# Side-chain chemistry at a nanobody interface with an AMP-binding protein

The site on this AMP-binding protein from Pseudomonadota posed a mixed chemical problem. Its aromatic side chains offered nonpolar surface to bury, but they lay among hydroxyl and backbone groups that need hydrogen-bond partners once water is displaced. The binder was a 122-residue nanobody (VHH). All structures, and all gains, losses and neutral effects, were computed rather than measured.

Target sequence: MLLPLSDVPRWYAERKPHGTIAIRHGQDTLTWDELEHGANRRARAFMAKGVKPGDFVAIGLPNGNAFFETSFAVWKCGATPTSLSWRGA

Starting nanobody: QVQLVETGGGLVQAGGSLRLSCAASGNIFGIDAMGWYRQAPGKQRELVAAINRGGNTKYADSVQGRFTISRDNAKNAVYLQMNSLTPEDTAVYFCNAAILQIGPYLELYAYWGQGTQVTVSS

Backbone model:
């Protein structure tokens, strides 16, 4: 079965030992569980603010853990993240 | 390791057409959205068009009906067909994608091309 991008954090969190690191940016890390919970929390906030399936959502965050969590959150809303819209950085 | 390479910019007369191309290469597990942004002198960078993995598109109002975004998933490439060009379309055009990679860790980065100049003379 093809794994949707929105399911990647949950799939790995369920199958990897607790505390397994999923992403690393310098000294900053997220485990699979942290990524899953953070993405779910952000997705709920986005849906509460009106993000709907099919929306394109611009993300103005620099590369890093927050960009990663936010991107998965947008996918969990059924929407499509875009990296940058206007601000160039 | 990942590069976005843009081609197709240049000088064109008003009313003319150009086609921009951008291909992503390197260690790529997945790409959802690819898009084109532009920045004219003294202005902020703005979204021109975006296309997701499933083919859904979004356009800036100023280009709707004149520009068409498309993609070739086998090549990890995105294209922008620009018709009925006006001097107001003059800008540097940037390709953009968020690219998921698999290495020792899962990685997701926003990548930008170097930009290609489009100049529309009256």
């Amino acid at each position: 079965m093809l794994l949707p991008l929105s399911d990647v954090p949950r799939w790995y969190a369920e199958r990897k030992p607790h505390g397994t690191i999923a992403i690393r940016h310098g000294q900053d890390t997220l485990t699979w569980d942290e990524l899953e919970h953070g993405a779910n929390r952000r997705a709920r906030a986005f849906m509460a603010k009106g993000v709907k399936p099919g929306d394109f959502v611009a993300i103005g965050l620099p590369n890093g853990n927050a960009f990663f969590e936010t991107s998965f959150a947008v996918w969990k809303c059924g929407a499509t993240p875009t990296s940058l819209s206007w601000r160039g950085a | 390791q990942v590069q976005l390479v843009e081609t197709g910019g240049g000088l064109v007369q008003a009313g003319g057409s150009l086609r921009l191309s951008c291909a992503a290469s390197g260690n790529i597990f997945g790409i959802d959205a690819m898009g084109w942004y532009r920045q004219a002198p003294g202005k902020q960078r703005e979204l021109v068009a975006a296309i997701n993995r499933g083919g859904n598109t979004k356009y800036a109002d100023s280009v709707q009906g004149r520009f068409t975004i498309s993609r070739d998933n086998a090549k990890n490439a995105v294209y922008l067909q620009m018709n009925s060009l006006t001097p107001e379309d003059t800008a540097v055009y940037f390709c953009n994608a968020a690219i998921l990679q698999i290495g020792p860790y899962l990685e997701l980065y926003a990548y930008w091309g170097q930009g290609t100049q489009v100049t529309v003379s009256s």

Numbering ran sequentially along each chain and followed no antibody scheme. In the starting binder's third binding loop, CDR3, Leu100, Leu106 and Leu108 lay against the target's aromatic helical residues, and Tyr105 lay along a strand. Asp32 of CDR1 and Asn52 of CDR2 hydrogen-bonded to target Trp75 and Thr80, respectively. Each mutant was compared with its parent, the best design up to that point.

## The polar edge and the N-terminal leucines

The binder bearing Y109H and A110D was predicted to hold the target better than the starting design. In CDR3, His109 only grazed target Asn63, as the tyrosine had. Asp110, however, turned alanine's marginal contact with target Ser83 into a hydrogen bond. Pairing a carboxylate with this serine plausibly explained the gain, although neither swap was tested alone. This mutant became the parent.

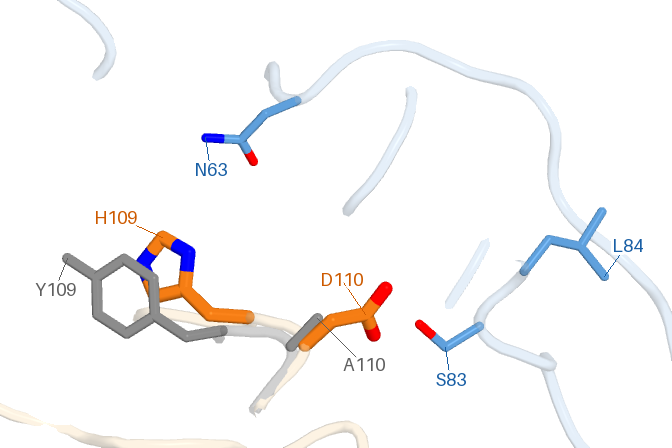
Y109H and A110D near target Asn63 and Ser83, with the old binder laid onto the new pose, old side chains in gray, new ones in orange and target residues in blue. Each close-up shows one of several predicted models, with close polar atoms joined by dashes; the text follows the consensus of the predictions, so the two can differ.

The R53K mutant was about equal to the parent in predicted binding. Arg53 of CDR2 had brushed target Leu2, Leu3 and Leu5, whereas lysine brushed only Leu2, and binder Tyr37 lost its packing against target Ser85. A similarly long, positive side chain apparently sufficed at this peripheral position. The parent was kept.

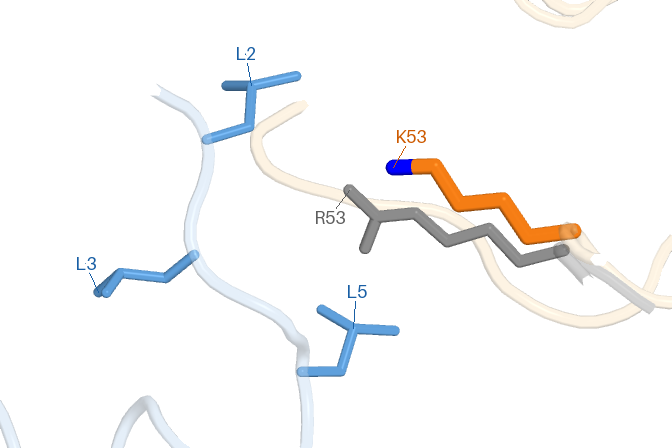
R53K beside target Leu2, Leu3 and Leu5.

## The aromatic pocket

Predicted binding decreased with R53V and L106Q. Binder Leu106 had nestled among target Ile23, Trp32, Phe68 and Phe72 while its backbone hydrogen-bonded to that of Ala22. The mutant could not be placed reliably on the target. Burying glutamine's polar amide in this greasy pocket was a likely cost, though losing the light contacts of binder Arg53 may have contributed.

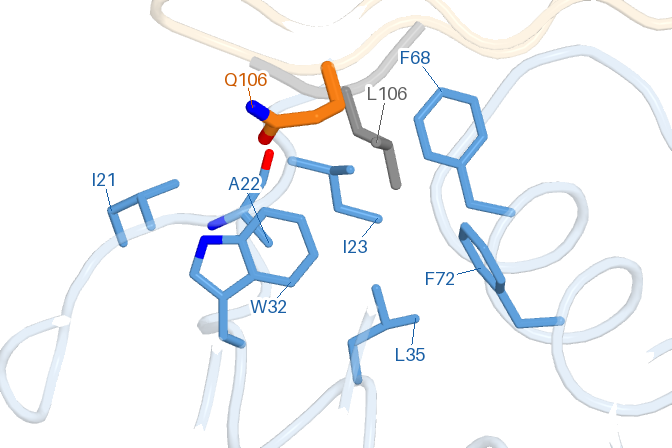
L106Q among target Ile23, Trp32, Phe68 and Phe72.

L100F gave a far worse predicted binder. Leu100 of CDR3 had rested against target Phe72, and no dependable bound structure emerged with phenylalanine. Since both side chains are hydrophobic, the result suggested a problem of shape, with too little room for a larger, rigid ring.

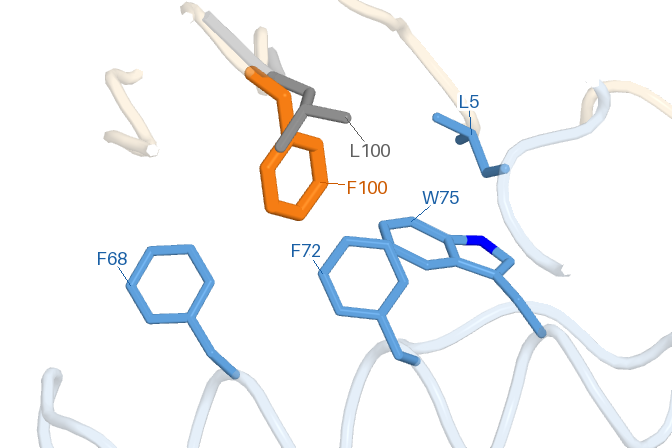
L100F near target Leu5, Phe68, Phe72 and Trp75.

## The surface around target Thr80 and Ser83

With D32G and T57V, the binder was expected to attach far less well than the parent. Binder Asp32 had both hydrogen-bonded to and leaned on target Trp75, while Thr57 of CDR2 only skimmed target Phe56. The mutant's position was uncertain. Glycine removes the carboxylate and may loosen CDR1, making it the more likely cause, but the swaps were not separated.

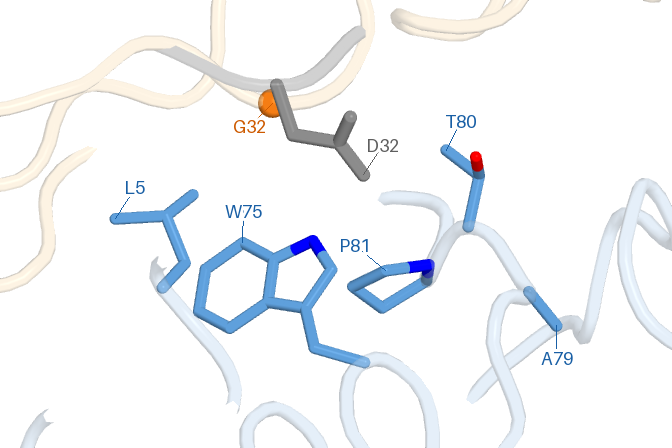
D32G beside target Trp75, Thr80 and Pro81.

The mutant combining N52H and R53K was modelled as a much weaker binder, with no reliable placement. Binder Asn52 had fitted against target Phe56 and Thr80 and hydrogen-bonded to the latter. Because R53K alone had been about neutral, the loss pointed to histidine, whose bulkier ring may not reproduce the small amide's geometry.

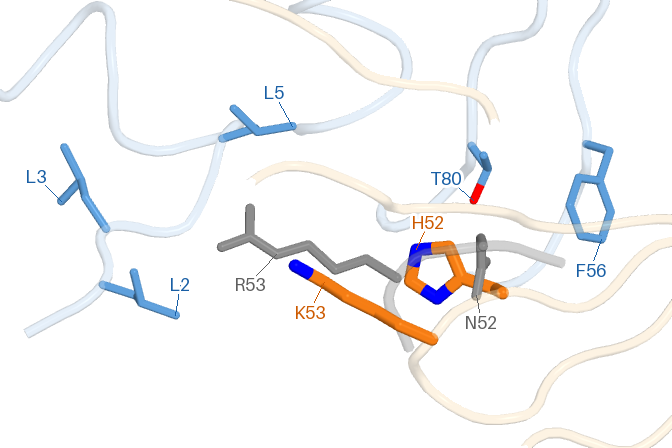
N52H and R53K with target Leu2, Leu3, Leu5, Phe56 and Thr80.

For N52T with D110I, computed binding fell. Binder Thr52 still lay against target Phe56 and Thr80 but lacked asparagine's hydrogen bond, and binder Ile110 gave up the bond to target Ser83 without finding another lasting contact. Elsewhere, binder Ala33 gained packing with target Trp86, while binder Tyr37 lost it with target Ser85. Packing apparently did not compensate for the missing polar interactions, whose separate costs remained unknown.

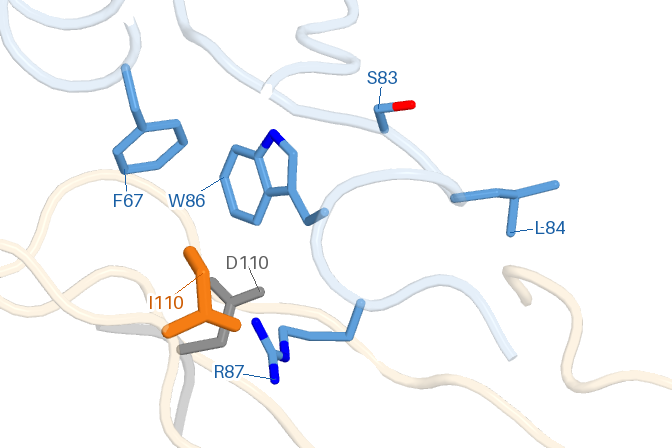
D110I near target Phe67, Ser83 and Trp86.

## The pocket and its neighboring strand

T57S with L106F made a far poorer binder in the prediction, and its contacts could not be assigned. Serine removed only a methyl group from a binder residue at the fringe of target Phe56. The more probable difficulty was at binder position 106, where a broad ring had to fit the space that leucine occupied between target Trp32, Phe68 and Phe72. An aromatic lining does not guarantee room for another ring.

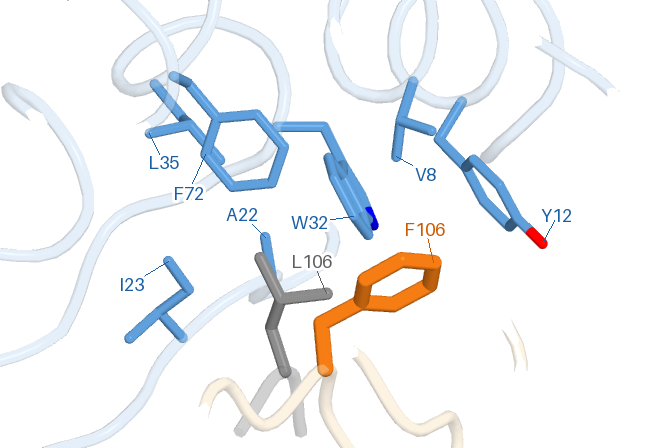
L106F among target Ile23, Trp32, Leu35 and Phe72.

The binder carrying I51W and L106S was predicted to adhere much more weakly than the parent, and it had no well-defined bound arrangement. Serine was probably too short and polar to replace binder Leu106 in the pocket. Tryptophan also added considerable bulk to CDR2, where Ile51 had scarcely reached target Phe56, so either swap could have done harm.

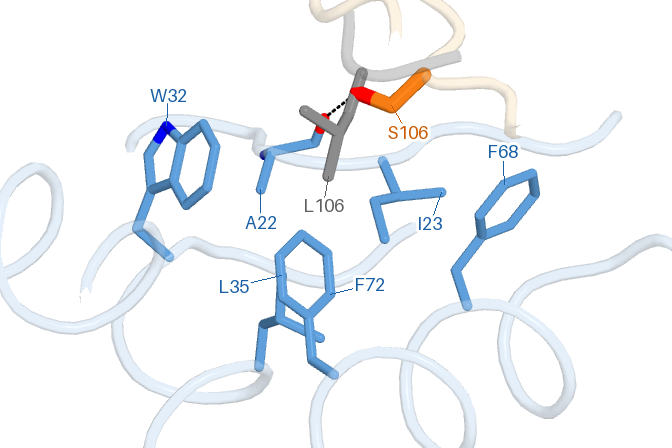
L106S with target Ile23, Trp32, Phe68 and Phe72.

The N52F and Y105L mutant was a far weaker predicted binder and could not be positioned with confidence. Binder Tyr105 had stretched over target Ile21, Ala22 and Arg24, hydrogen-bonding to Arg24, while binder Asn52 had bonded to target Thr80. Neither replacement side chain can form hydrogen bonds, which may have undermined both patches at once.

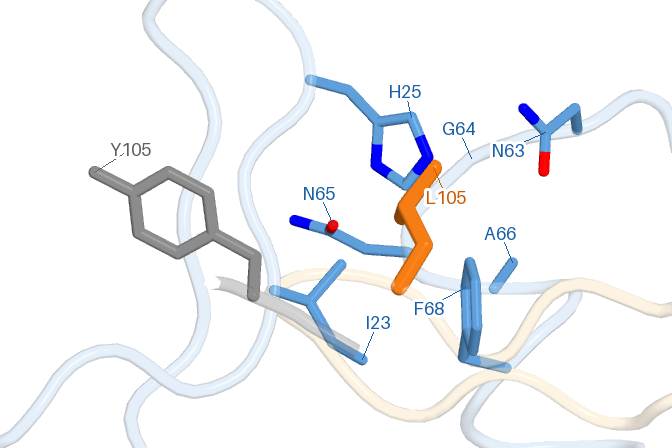
Y105L, with the mutant laid onto the earlier design's pose, near target Ile23, His25, Asn63 and Phe68.

Estimated binding dropped sharply with L106G and H109Y, and no trustworthy complex was obtained. H109Y restored the starting tyrosine at a binder position that only grazed target Asn63. Glycine at binder position 106 seemed the larger disturbance, since it leaves nothing to fill the pocket and adds flexibility to the backbone that had paired with target Ala22.

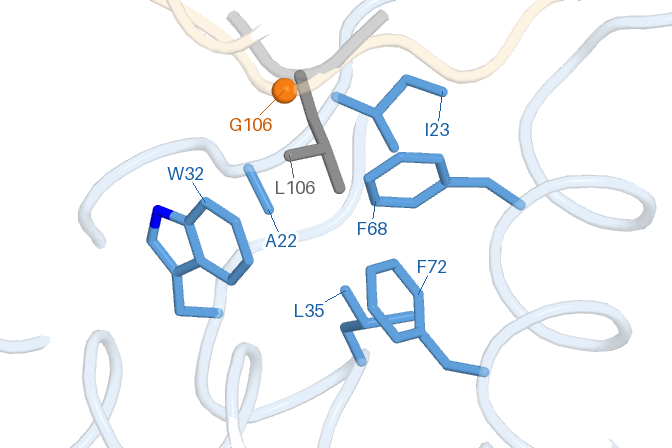
L106G with target Ala22, Trp32, Phe68 and Phe72.

## The N-terminal rim

F29Q with T57Q brought essentially no change in predicted binding. Phe29 of CDR1 had made glancing contact with target Val8 and Tyr12, and Gln29 made similarly faint contact with target Met1. Binder Gln57 skimmed target Phe56 as threonine had. Both positions appeared loosely enough engaged in this parent to accept a polar side chain. Neither swap was carried forward.

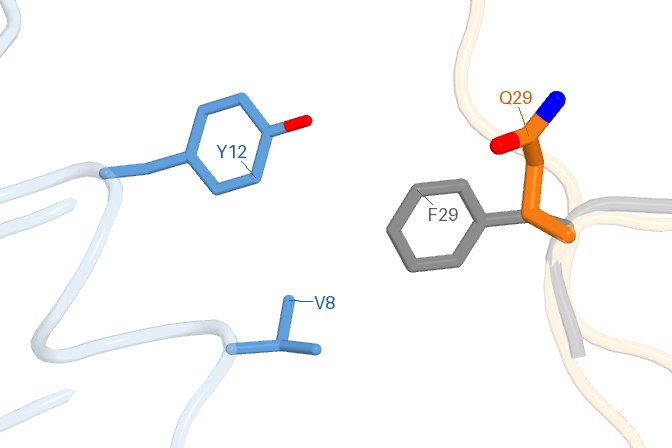
F29Q beside target Val8 and Tyr12.

## Around target Ala22 and Arg24

The binder bearing Y105D was expected to grip the target less well than the parent. Aspartate might seem a natural partner for target Arg24, but the mutant yielded no reliable structure to support a salt bridge. Its short, charged side chain probably could not replace the tyrosine's reach or its broad contact with target Ile21, Ala22 and Arg24.

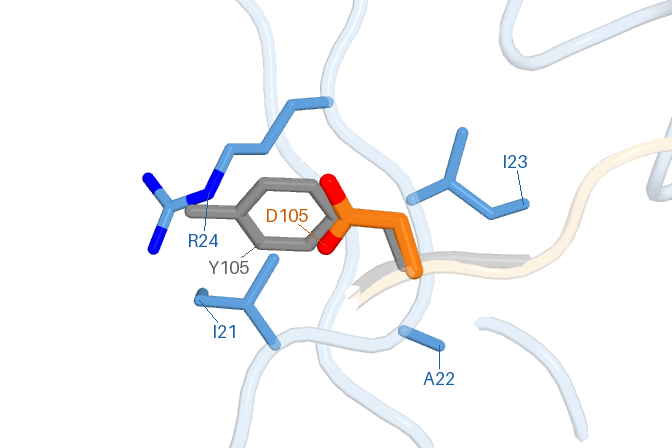
Y105D along target Ile21, Ala22, Ile23 and Arg24.

The A50G and L106M mutant was a stronger predicted binder than the parent. Binder Met106 retained the backbone bond to target Ala22 and the packing with Ile23, Trp32, Phe68 and Phe72. Being nonpolar, flexible and close to leucine in volume, methionine plausibly suited the pocket as glutamine, phenylalanine, serine and glycine had not. In CDR2, Gly50 gave up alanine's slight contact with target Phe56, while binder Asp32 gained packing and a hydrogen bond with target Thr80. The benefit could not be assigned to either swap, and both entered the new parent.

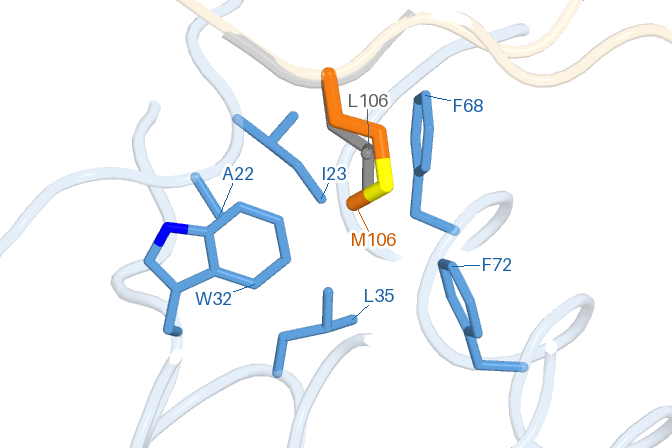
L106M among target Ala22, Ile23, Trp32, Phe68 and Phe72.

Y105I with D110E produced a large decrease in computed binding. Binder Ile105 only brushed target Ala22 and Arg24, losing tyrosine's close packing and hydrogen bond. Binder Glu110 kept the negative charge but no longer bonded to target Ser83, suggesting that side-chain length mattered there. Both losses may have contributed.

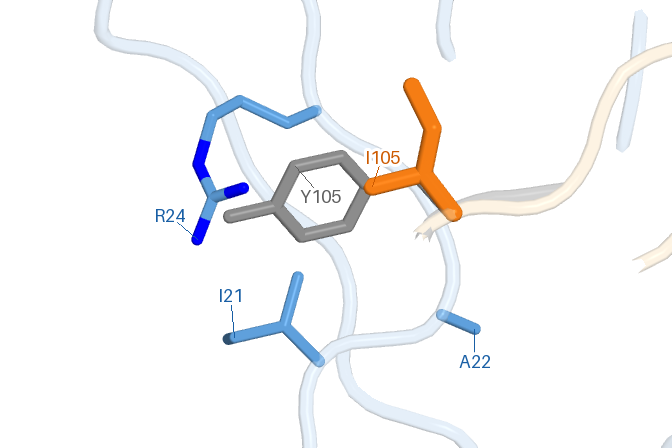
Y105I beside target Ile21, Ala22 and Arg24.

## The helix bearing target Val8 and Tyr12

F29T with I102M yielded a far worse modelled binder. In this parent, binder Phe29 sat against target Val8, whereas the smaller threonine had no persistent contact. Met102 in CDR3 kept isoleucine's contact with target Tyr12 and also reached Trp32. Binder Asn56 and Leu100 gained packing with target Gly54 and Leu5, respectively. Losing the ring may have mattered, but the earlier mutant containing F29Q had been neutral, and these contacts did not readily explain so large a decline.

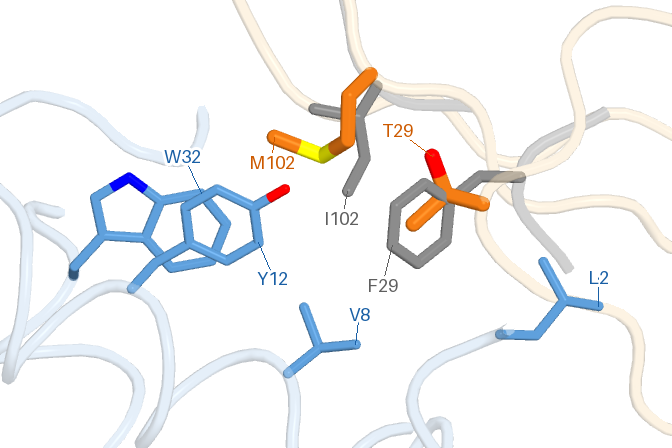
F29T and I102M with target Leu2, Val8, Tyr12 and Trp32.

## The surface around target Pro81

The binder with D32S and L100G was predicted to hold on far more weakly than the parent, and its placement was unresolved. Binder Asp32 had engaged target Trp75 and Thr80 through both packing and hydrogen bonds, while binder Leu100 now only lightly touched target Leu5 and Phe72. Serine may have been too short to bridge aspartate's partners, and glycine may have loosened CDR3.

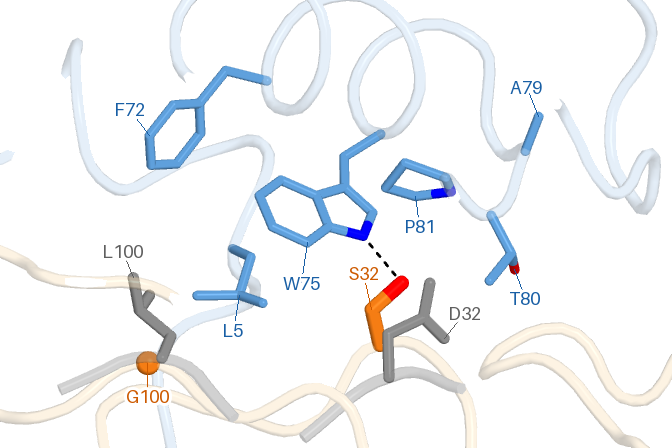
D32S and L100G near target Leu5, Phe72, Trp75 and Thr80.

The A33S and R53I mutant was much weaker in predicted binding, with no clear bound orientation. Ala33 of CDR1 had lain at the margin of target Thr80 and Pro81, and binder Arg53 at that of target Leu3 and Leu5. Such slight contacts did not explain the loss. An unsatisfied serine hydroxyl or a loop strained by beta-branched isoleucine remained possible causes.

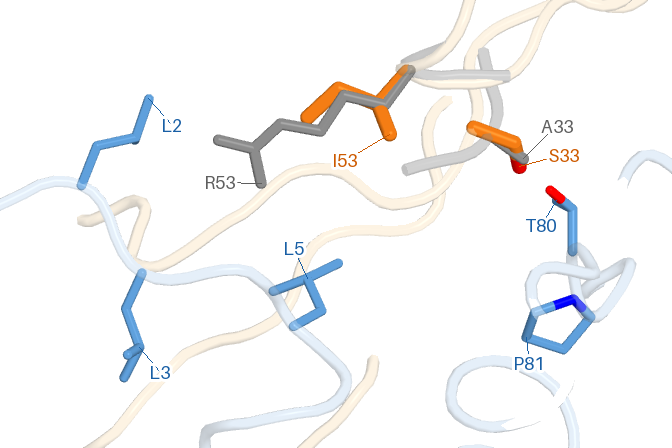
A33S and R53I, with the mutant laid onto the earlier design's pose, near target Leu3, Leu5, Thr80 and Pro81.

Predicted binding rose greatly with A98L. Ala98 of CDR3 had made no lasting target contact, whereas leucine reached the nonpolar ring of target Pro81. Binder Phe29 also gained packing with target Leu5, and binder Leu108 gained a backbone hydrogen bond to target Asn63, although binder Met106 lost its packing with target Ile23. The longer side chain probably filled vacant space and slightly reseated the nanobody. This swap, made alone, was retained.

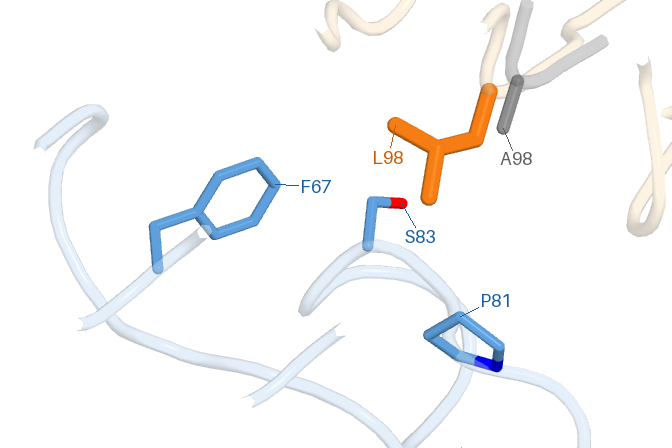
A98L beside target Phe67, Pro81 and Ser83.

## The whole interface

The best design overall carried A50G, A98L, L106M, Y109H and A110D. It was predicted to bind far better than the starting nanobody, and its interface was modelled with confidence.

Final nanobody: QVQLVETGGGLVQAGGSLRLSCAASGNIFGIDAMGWYRQAPGKQRELVAGINRGGNTKYADSVQGRFTISRDNAKNAVYLQMNSLTPEDTAVYFCNALILQIGPYMELHDYWGQGTQVTVSS

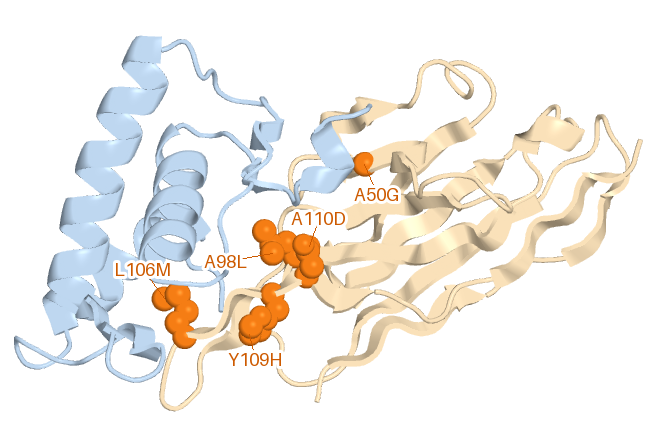
The final complex, with the target in pale blue, the binder in pale orange and side chains that differ from the start as orange spheres.

The predictions favored nonpolar CDR3 side chains of the appropriate size and shape: leucine at binder position 98 against target Pro81, leucine at 100 against target Phe72, and methionine or leucine at 106 in the aromatic pocket, with its backbone paired to target Ala22. Binder Leu108 covered target Phe67, Phe68 and Trp75, and binder Tyr37, Leu47 and Lys58 gathered around target Trp86, although these positions were never varied.

Around that core, the favored designs kept closely matched polar groups: binder Asp32 for target Trp75 and Thr80, binder Asn52 for target Thr80, binder Tyr105 for target Arg24 and its strand, and binder Asp110 for target Ser83.

Single swaps argued directly against phenylalanine at binder position 100 and aspartate at 105. Paired swaps argued, less certainly, against polar, tiny or aromatic residues at 106, rings at 52, shorter side chains at 32, and longer or nonpolar ones at 110. Overall, the predictions favored filling unused space with aliphatic side chains while preserving the geometry of the surrounding hydrogen bonds.